The target is a DUF7668 domain-containing protein from an unclassified Emticicia.

Target sequence: MKKNNIEKILKKVVEYLTDGNYNLVYENDKNKRLSIAEIETAIKEYNGTISFPPNNAFDNFYDYNDESSNENFIEFNLWFDNSESDLTLSITIYETGEYSIEDIHVL

Starting nanobody, numbered sequentially along its chain: QVQLVETGGGLVQAGGSLRLSCAASGNDFKFRVMGWYRQAPGKQRELVAAIKVTGLPKYADSVQGRFTISRDNAKNAVYLQMNSLTPEDTAVYFCNAREWDLSRRRELIDYWGQGTQVTVSS

Predicted structure:
């Protein structure tokens, strides 16, 4: 999957998280591994206030798959107080534009 | 089978520096987390520093500002620069790596090195 396609979906998910739209994050999650409450708790219990990253931050995800894959497991650090944090979103992004949240955690 | 090989341990005077290195054998593993733990005689193994594949480090309070962790994702290697060493830093240092079970994406598999001795004399 090409990097720009991954960034498009990742931006959408991070926007939902930043706006506190945990219901939308959950409703659009293909596999629903985490509950709405687990997603909300992961964000709200982390120290600071979640903030939307600068656009160039979306270039800085780690992709466990390659460009030829039609589903890519990636990790992206969420931002708090306008700074990159160690709270990581682990997410699978599908070529269809769907996603599955695998985990949100520090380690 | 992954094997972690530590190098760079040894004897150093207080105030000195050491650089630990750890590399994983094999080319197919992408570790989510690599890091260093230490264990002094009669004590529990404790985290020293860890770094995610995304590059952000975490440090134990006792080493913050003195130690710097870094990693090379292409080489599956992790490094620990240890500055301003004190006798309290004397321990066996263990390399740790964690990988995602990509078939399940919910399980972490831990790998450990055999350890390298760091001794800081006063």
């Amino acid at each position: 999957m090409k990097k720009n396609n991954i960034e498009k979906i990742l931006k959408k998910v991070v926007e939902y998280l930043t706006d506190g739209n945990y219901n939308l994050v959950y409703e659009n999650d293909k596999n629903k591994r985490l509950s709405i409450a687990e997603i909300e708790t992961a964000i709200k219990e982390y120290n600071g206030t979640i903030s939307f990253p600068p656009n160039n931050a979306f270039d800085n995800f780690y992709d466990y798959n390659d460009e030829s894959s039609n589903e890519n497991f990636i990790e992206f650090n969420l931002w708090f107080d306008n700074s990159e944090s160690d709270l990581t979103l682990s997410i699978t992004i599908y070529e269809t534009g769907e996603y599955s949240i695998e985990d949100i955690h520090v380690l | 089978q992954v094997q972690l090989v530590e190098t760079g341990g040894g004897l150093v005077q207080a105030g000195g520096s050491l650089r630990l290195s750890c590399a994983a054998s094999g080319n197919d593993f992408k570790f989510r987390v690599m890091g260093w733990y230490r264990q002094a005689p009669g004590k529990q193994r404790e985290l020293v520093a860890a770094i995610k594949v995304t590059g952000l480090p975490k440090y134990a309070d006792s080493v913050q500002g003195r130690f710097t962790i870094s990693r090379d994702n292409a080489k599956n290697a992790v490094y620990l620069q240890m500055n301003s060493l004190t006798p309290e830093d004397t321990a066996v240092y263990f390399c740790n790596a964690r990988e995602w079970d990509l078939s399940r994406r919910r399980e972490l598999i831990d790998y450990w090195g055999q350890g390298t001795q760091v001794t800081v004399s006063s």

All structures and outcomes here are computed predictions, not measurements.

## Round 1

What does V53I/L56F/W100R do to the starting design?

Result: The variant is predicted to bind more weakly. In the starting design, CDR2 residue V53 rests on target Y62 and L56 on target N77 and E84 to D86, while W100 in CDR3 lies against target Y64, F73 and H105. The variant has no reliable pose to show which contact suffers.

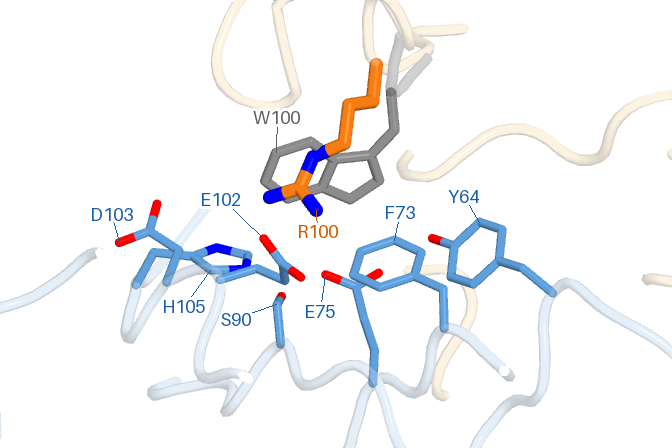
W100R near target Y64, F73, E75 and H105, with the old side chain gray, the new one orange and target residues blue. Dashes in these pictures mark polar contacts in a single prediction; a bond that most other predictions lack is treated as absent in the text.

## Round 2

How does K52Y/W100Y/R105H fare?

Result: Predicted binding is weaker. Binder K52 hydrogen-bonds to target T88 and the backbone of D86 and H105, and binder R105 forms a salt bridge with target E102. Losing these charges and shrinking the ring at 100 may all matter, but the new placement is uncertain.

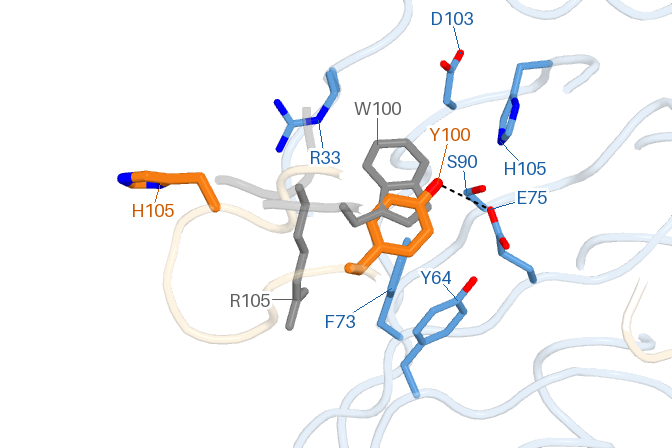
W100Y and R105H with target R33, Y64, F73 and E75.

## Round 3

What follows from A50E/T54Q/R105L?

Result: Binding is predicted to be much weaker, and no dependable pose emerges. The edits put a charge where binder A50 touches target L107 and lengthen T54, which hydrogen-bonds to target N77. Leucine at 105 also cannot pair with target E102.

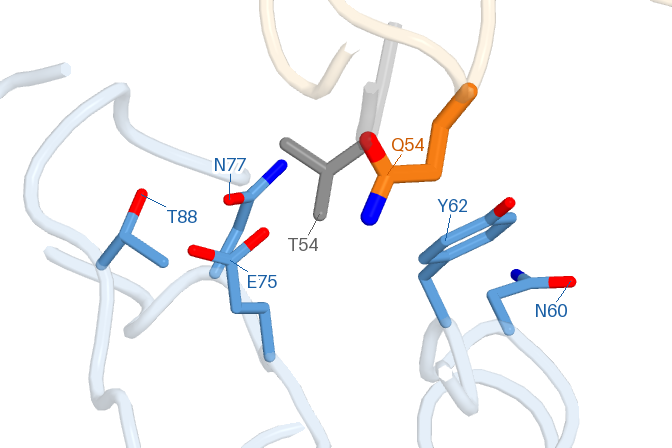
T54Q beside target Y62, E75 and N77.

## Round 4

What is the effect of A50Y/L56R/W100I?

Result: This variant is expected to bind far more weakly. Tyrosine may crowd target L107, and isoleucine offers target Y64 and F73 less surface than tryptophan. Arginine could suit target E84 and D86, but without a settled pose these are guesses.

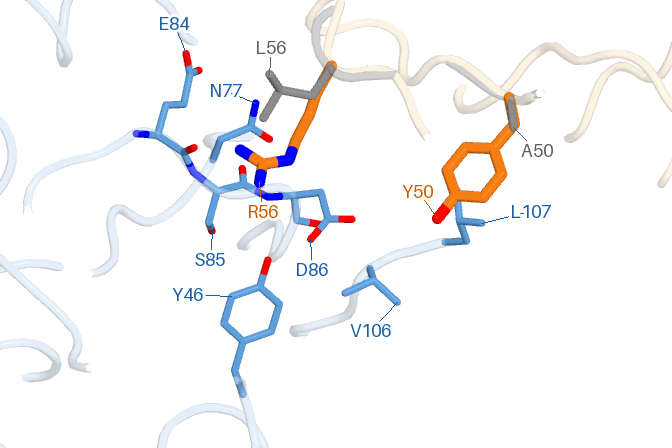
L56R and A50Y, laid onto the earlier design's pose, near target E84, D86 and L107.

## Round 5

How does R32A/K52N/V53I compare?

Result: Predicted binding weakens sharply. Alanine removes the salt bridge from CDR1 residue R32 to target E75, with no new positive charge to replace it, and asparagine shortens the binder's reach toward target T88. The modelled complex is too uncertain to assign blame.

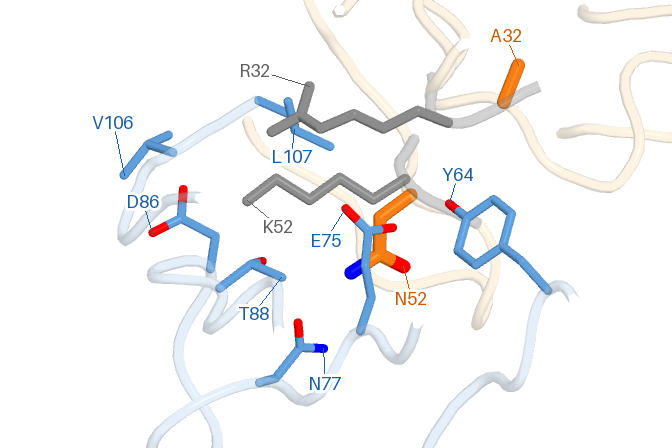
K52N and R32A with target E75, N77, D86 and T88.

## Round 6

What happens with R32V/L56F/W100R?

Result: The design is predicted to bind more tightly and becomes the current lead, with all three edits kept. Binder R100 takes over the salt bridge to target E75 from R32 while still lying against target Y64 and F73. V32 packs on target Y64 and L107, and F56 covers target E84 to D86. Binder K58 also gains a salt bridge to target D86, though K30 lets go of target Y64.

Round 1 shares L56F/W100R but keeps R32 and adds V53I. One inference is that two arginines compete near target E75, so R100 works better once position 32 is small and nonpolar.

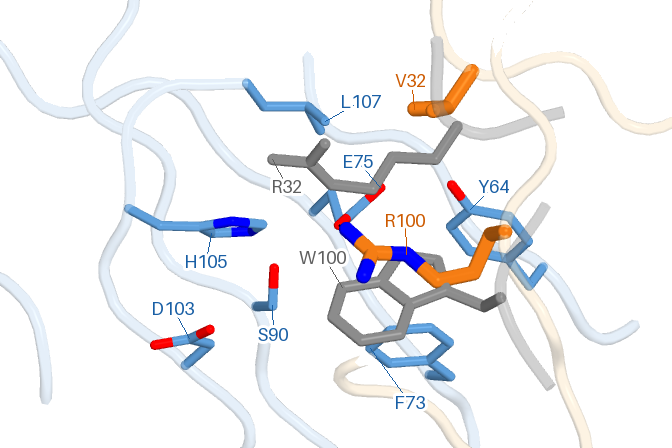
W100R and R32V among target Y64, F73, E75 and L107.

## Round 7

What does V33L/K52D/V53I do to the current lead?

Result: It is predicted to bind much more weakly. Binder V33 and K52 both touch target L107, and K52 hydrogen-bonds to target N77 and T88. Aspartate is shorter and brings a negative charge near target D86, but no credible pose confirms this as the cause.

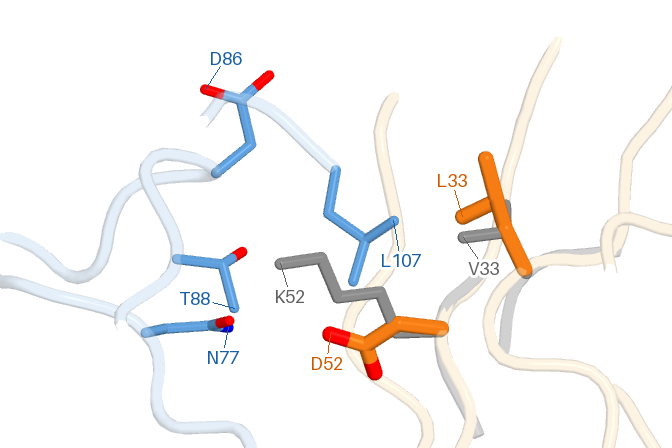
K52D and V33L, laid onto the earlier design's pose, with target N77, D86, T88 and L107.

## Round 8

How does V32P/F56L/K58W fare?

Result: The prediction is for weaker binding. Binder W58 only grazes target D86 and L107, giving up the salt bridge that lysine makes with D86. P32 touches target Y62 and Y64 but leaves L107, while L56 keeps the same partners as F56. Binder R106 also loses its links to target E102 and D103, so the cost may be shared.

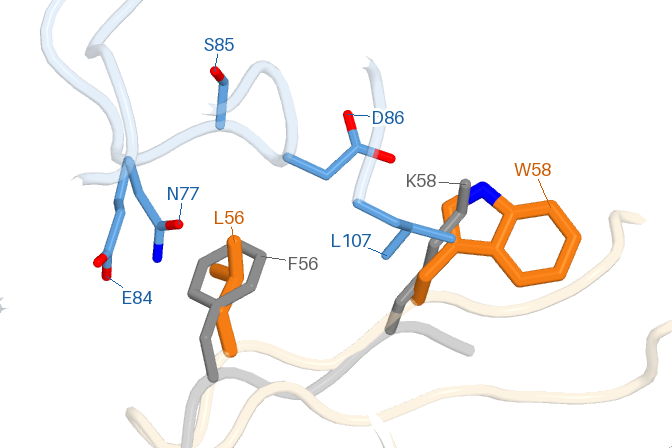
F56L and K58W beside target E84, S85, D86 and L107.

## Round 9

What comes of R100F/R105P/R106G?

Result: Modelled binding is far weaker. The pose shifts as CDR3 loses salt bridges from R100 to target E75, R105 to target E71, and R106 to target D103. F100 still packs on target F73, but P105 touches only target R33 and G106 has no stable partner. Stripping three positive charges from a loop facing acidic residues is a likely cause.

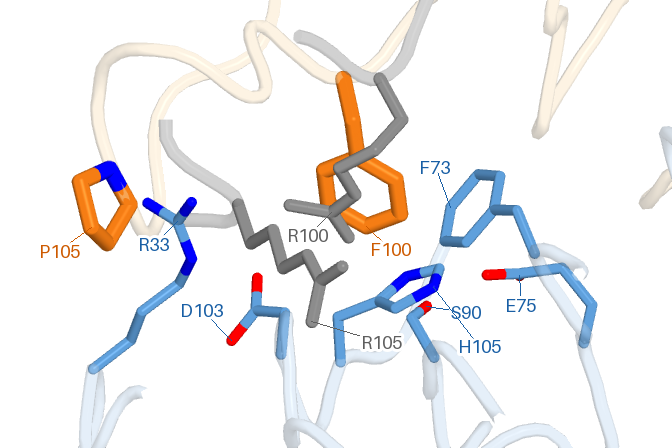
R100F and R105P, with the old binder laid onto the new pose, near target R33, F73 and E75.

## Round 10

What is the effect of F29D/V53I/R98K?

Result: Tighter binding is predicted, and all three edits pass into the current lead. Binder I53 packs on target Y62 as valine did, with slightly more hydrocarbon to offer the ring. Positions 29 and 98 have no lasting target contact before or after. The contacts do not explain the gain, especially as V53I also appears in three weaker variants.

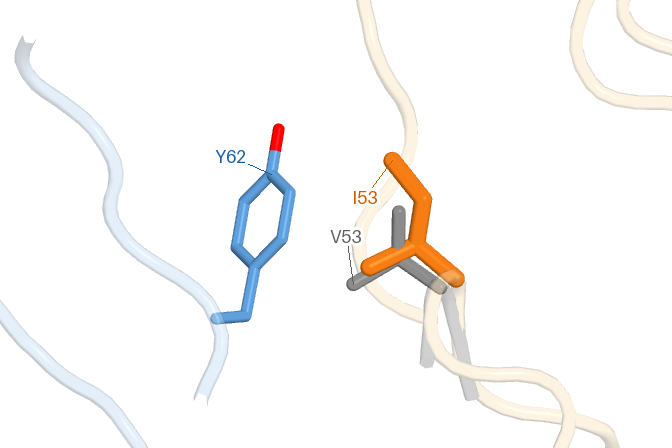
V53I beside target Y62.

## Round 11

How does V33L/K52D/D101S compare?

Result: Binding is expected to be much weaker, and the placement is unresolved. Binder D101 has no steady target contact to lose. The V33L/K52D pair, also present in round 7, alters two neighbors of target L107 at once and may be unfavorable in this setting.

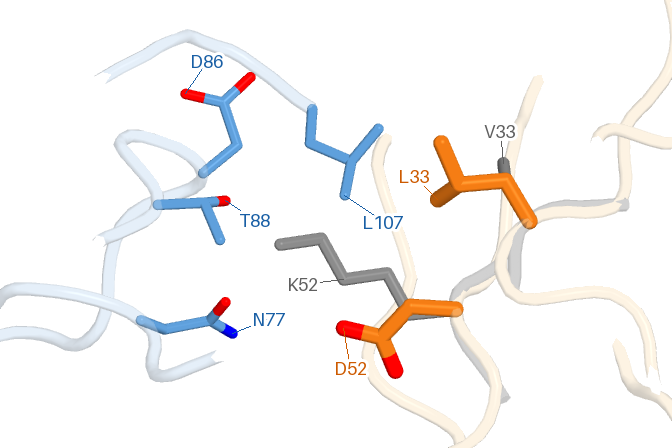
K52D and V33L, laid onto the earlier design's pose, near target N77, T88 and L107.

## Round 12

What happens with K30L/K58F/R106S?

Result: The variant is predicted to bind far more weakly. In the current lead, R106 forms salt bridges with target E71 and E102, hydrogen-bonds to T92 and packs on F73, whereas serine hardly reaches the target. Binder F58 touches target D86 but cannot pair with its charge. The added packing of L30 on target Y62 apparently does not compensate.

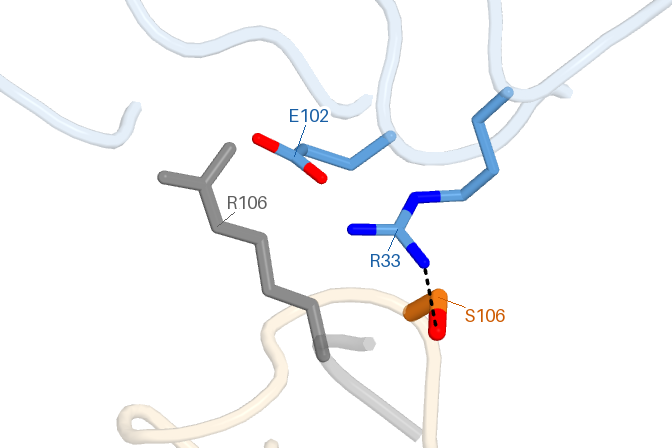
R106S, with the old binder laid onto the new pose, near target R33 and E102.

## Round 13

What follows from V33R/F56N/R106Y?

Result: Predicted binding falls steeply. The binder's new arginine at 33 still touches target L107, and N56 trades some packing for a hydrogen bond to the backbone of target S85. Y106 rests only on the target's own R33 and makes none of the former salt bridges, suggesting that bulk cannot replace charge here.

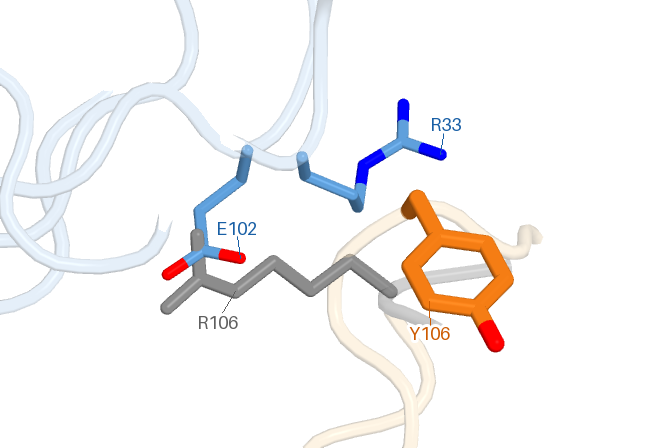
R106Y, with the old binder laid onto the new pose, beside target R33 and E102.

## Round 14

How does K58F/L102M/R106T fare?

Result: Much weaker binding is predicted. Binder M102 keeps leucine's contacts with target Y64 and F73. F58 loses the salt bridge to target D86, and T106 merely packs on target R33 and E102. As in round 12, the lost charge pairs are the likeliest explanation.

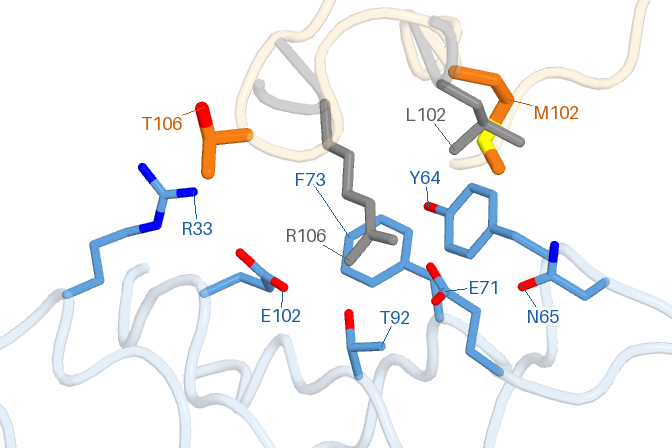
R106T and L102M with target R33, Y64, E71, F73 and E102.

## Round 15

What does R100T/L102F/R106I do?

Result: The design is expected to bind much more weakly. It removes the arginines that pair with target E75, E71 and E102, and enlarges the binder residue facing target Y64 and F73. The missing charges probably matter, though no trustworthy pose is found.

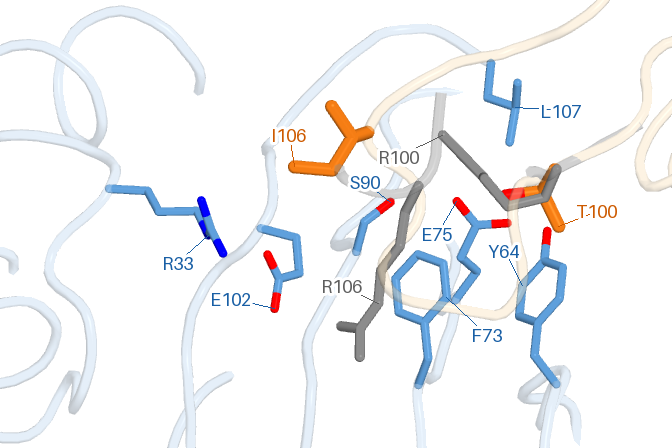
R106I and R100T, laid onto the earlier design's pose, with target F73, E75 and E102.

## Round 16

What comes of V33L/P57K/E99R?

Result: The variant is predicted to bind more tightly, so the current lead takes on all three edits. Binder L33 packs on target L107 as valine did, and may fit it more fully. Positions 57 and 99 make no persistent target contact before or after, although their added positive charge could suit this acidic surface. No edit can be credited alone, but V33L is evidently tolerated here, with K52 in place.

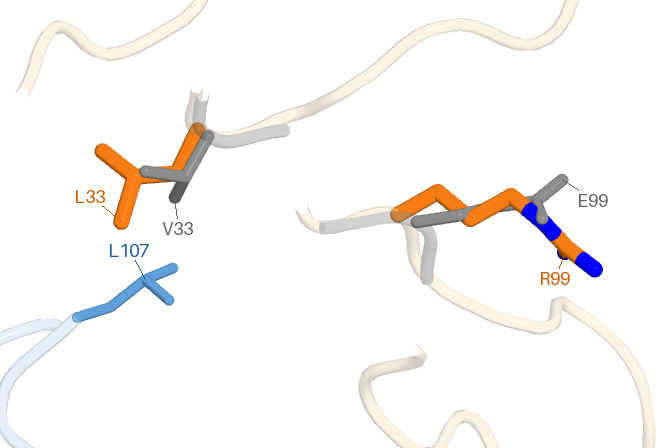
V33L and E99R, with target L107.

## Round 17

How does K52D/S103E/R104N compare?

Result: Predicted binding is essentially unchanged, and these edits are not kept. Binder D52 retains a hydrogen bond to target N77 but loses target T88 and L107, while T54 gains its own bond to N77. Positions 103 and 104 have no steady contact in either form. Since this design contains both L33 and D52, the effect of that pair seems to depend on the surrounding sequence.

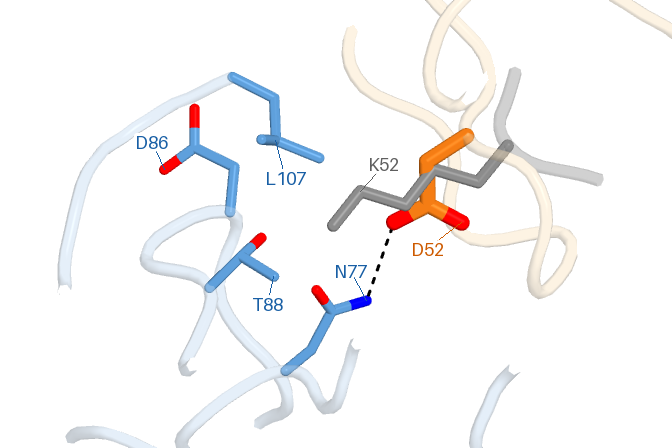
K52D near target N77, D86, T88 and L107.

## The final design

The best design comes from round 16. It carries F29D/R32V/V33L/V53I/L56F/P57K/R98K/E99R/W100R, has a confidently modelled interface and is predicted to bind far more tightly than the start.

Final sequence: QVQLVETGGGLVQAGGSLRLSCAASGNDDKFVLMGWYRQAPGKQRELVAAIKITGFKKYADSVQGRFTISRDNAKNAVYLQMNSLTPEDTAVYFCNAKRRDLSRRRELIDYWGQGTQVTVSS

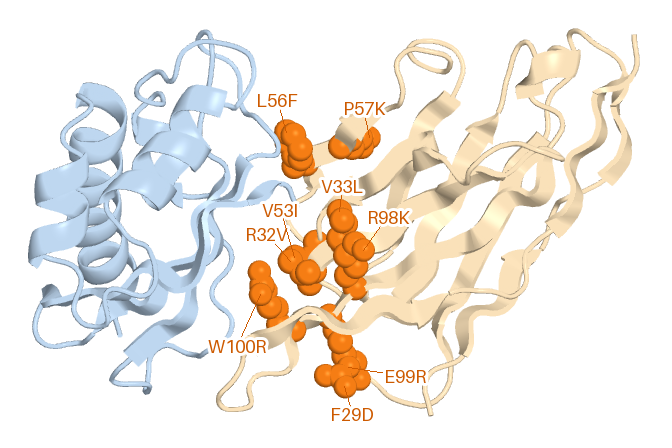
The whole final complex, with the target pale blue, the binder pale orange and side chains that differ from the start as orange spheres.

## What this target wants

The predictions favor long, positive side chains facing the target's acidic residues. Binder R100 pairs with target E75, R106 with target E102, and K58 with target D86. Both arginines also pack on target F73, and they add hydrogen bonds to target H105 and T92, respectively.

Around these charges, the predictions favor nonpolar packing. Binder V32 and L102 meet target Y64, I53 meets target Y62, and V32, L33 and L108 gather around target L107. Binder F56 covers the target loop from E84 to D86. Position 52 suits a hydrogen-bond partner for target N77, with lysine also reaching T88.

Avoid removing the positive charge at binder positions 58 or 106, or at 100 once it holds the link to target E75, since every such variant is predicted to bind more weakly. Keeping R32 alongside R100, or placing a large or charged residue at 50, also looks unfavorable. Because every round combines edits, these preferences remain inferences.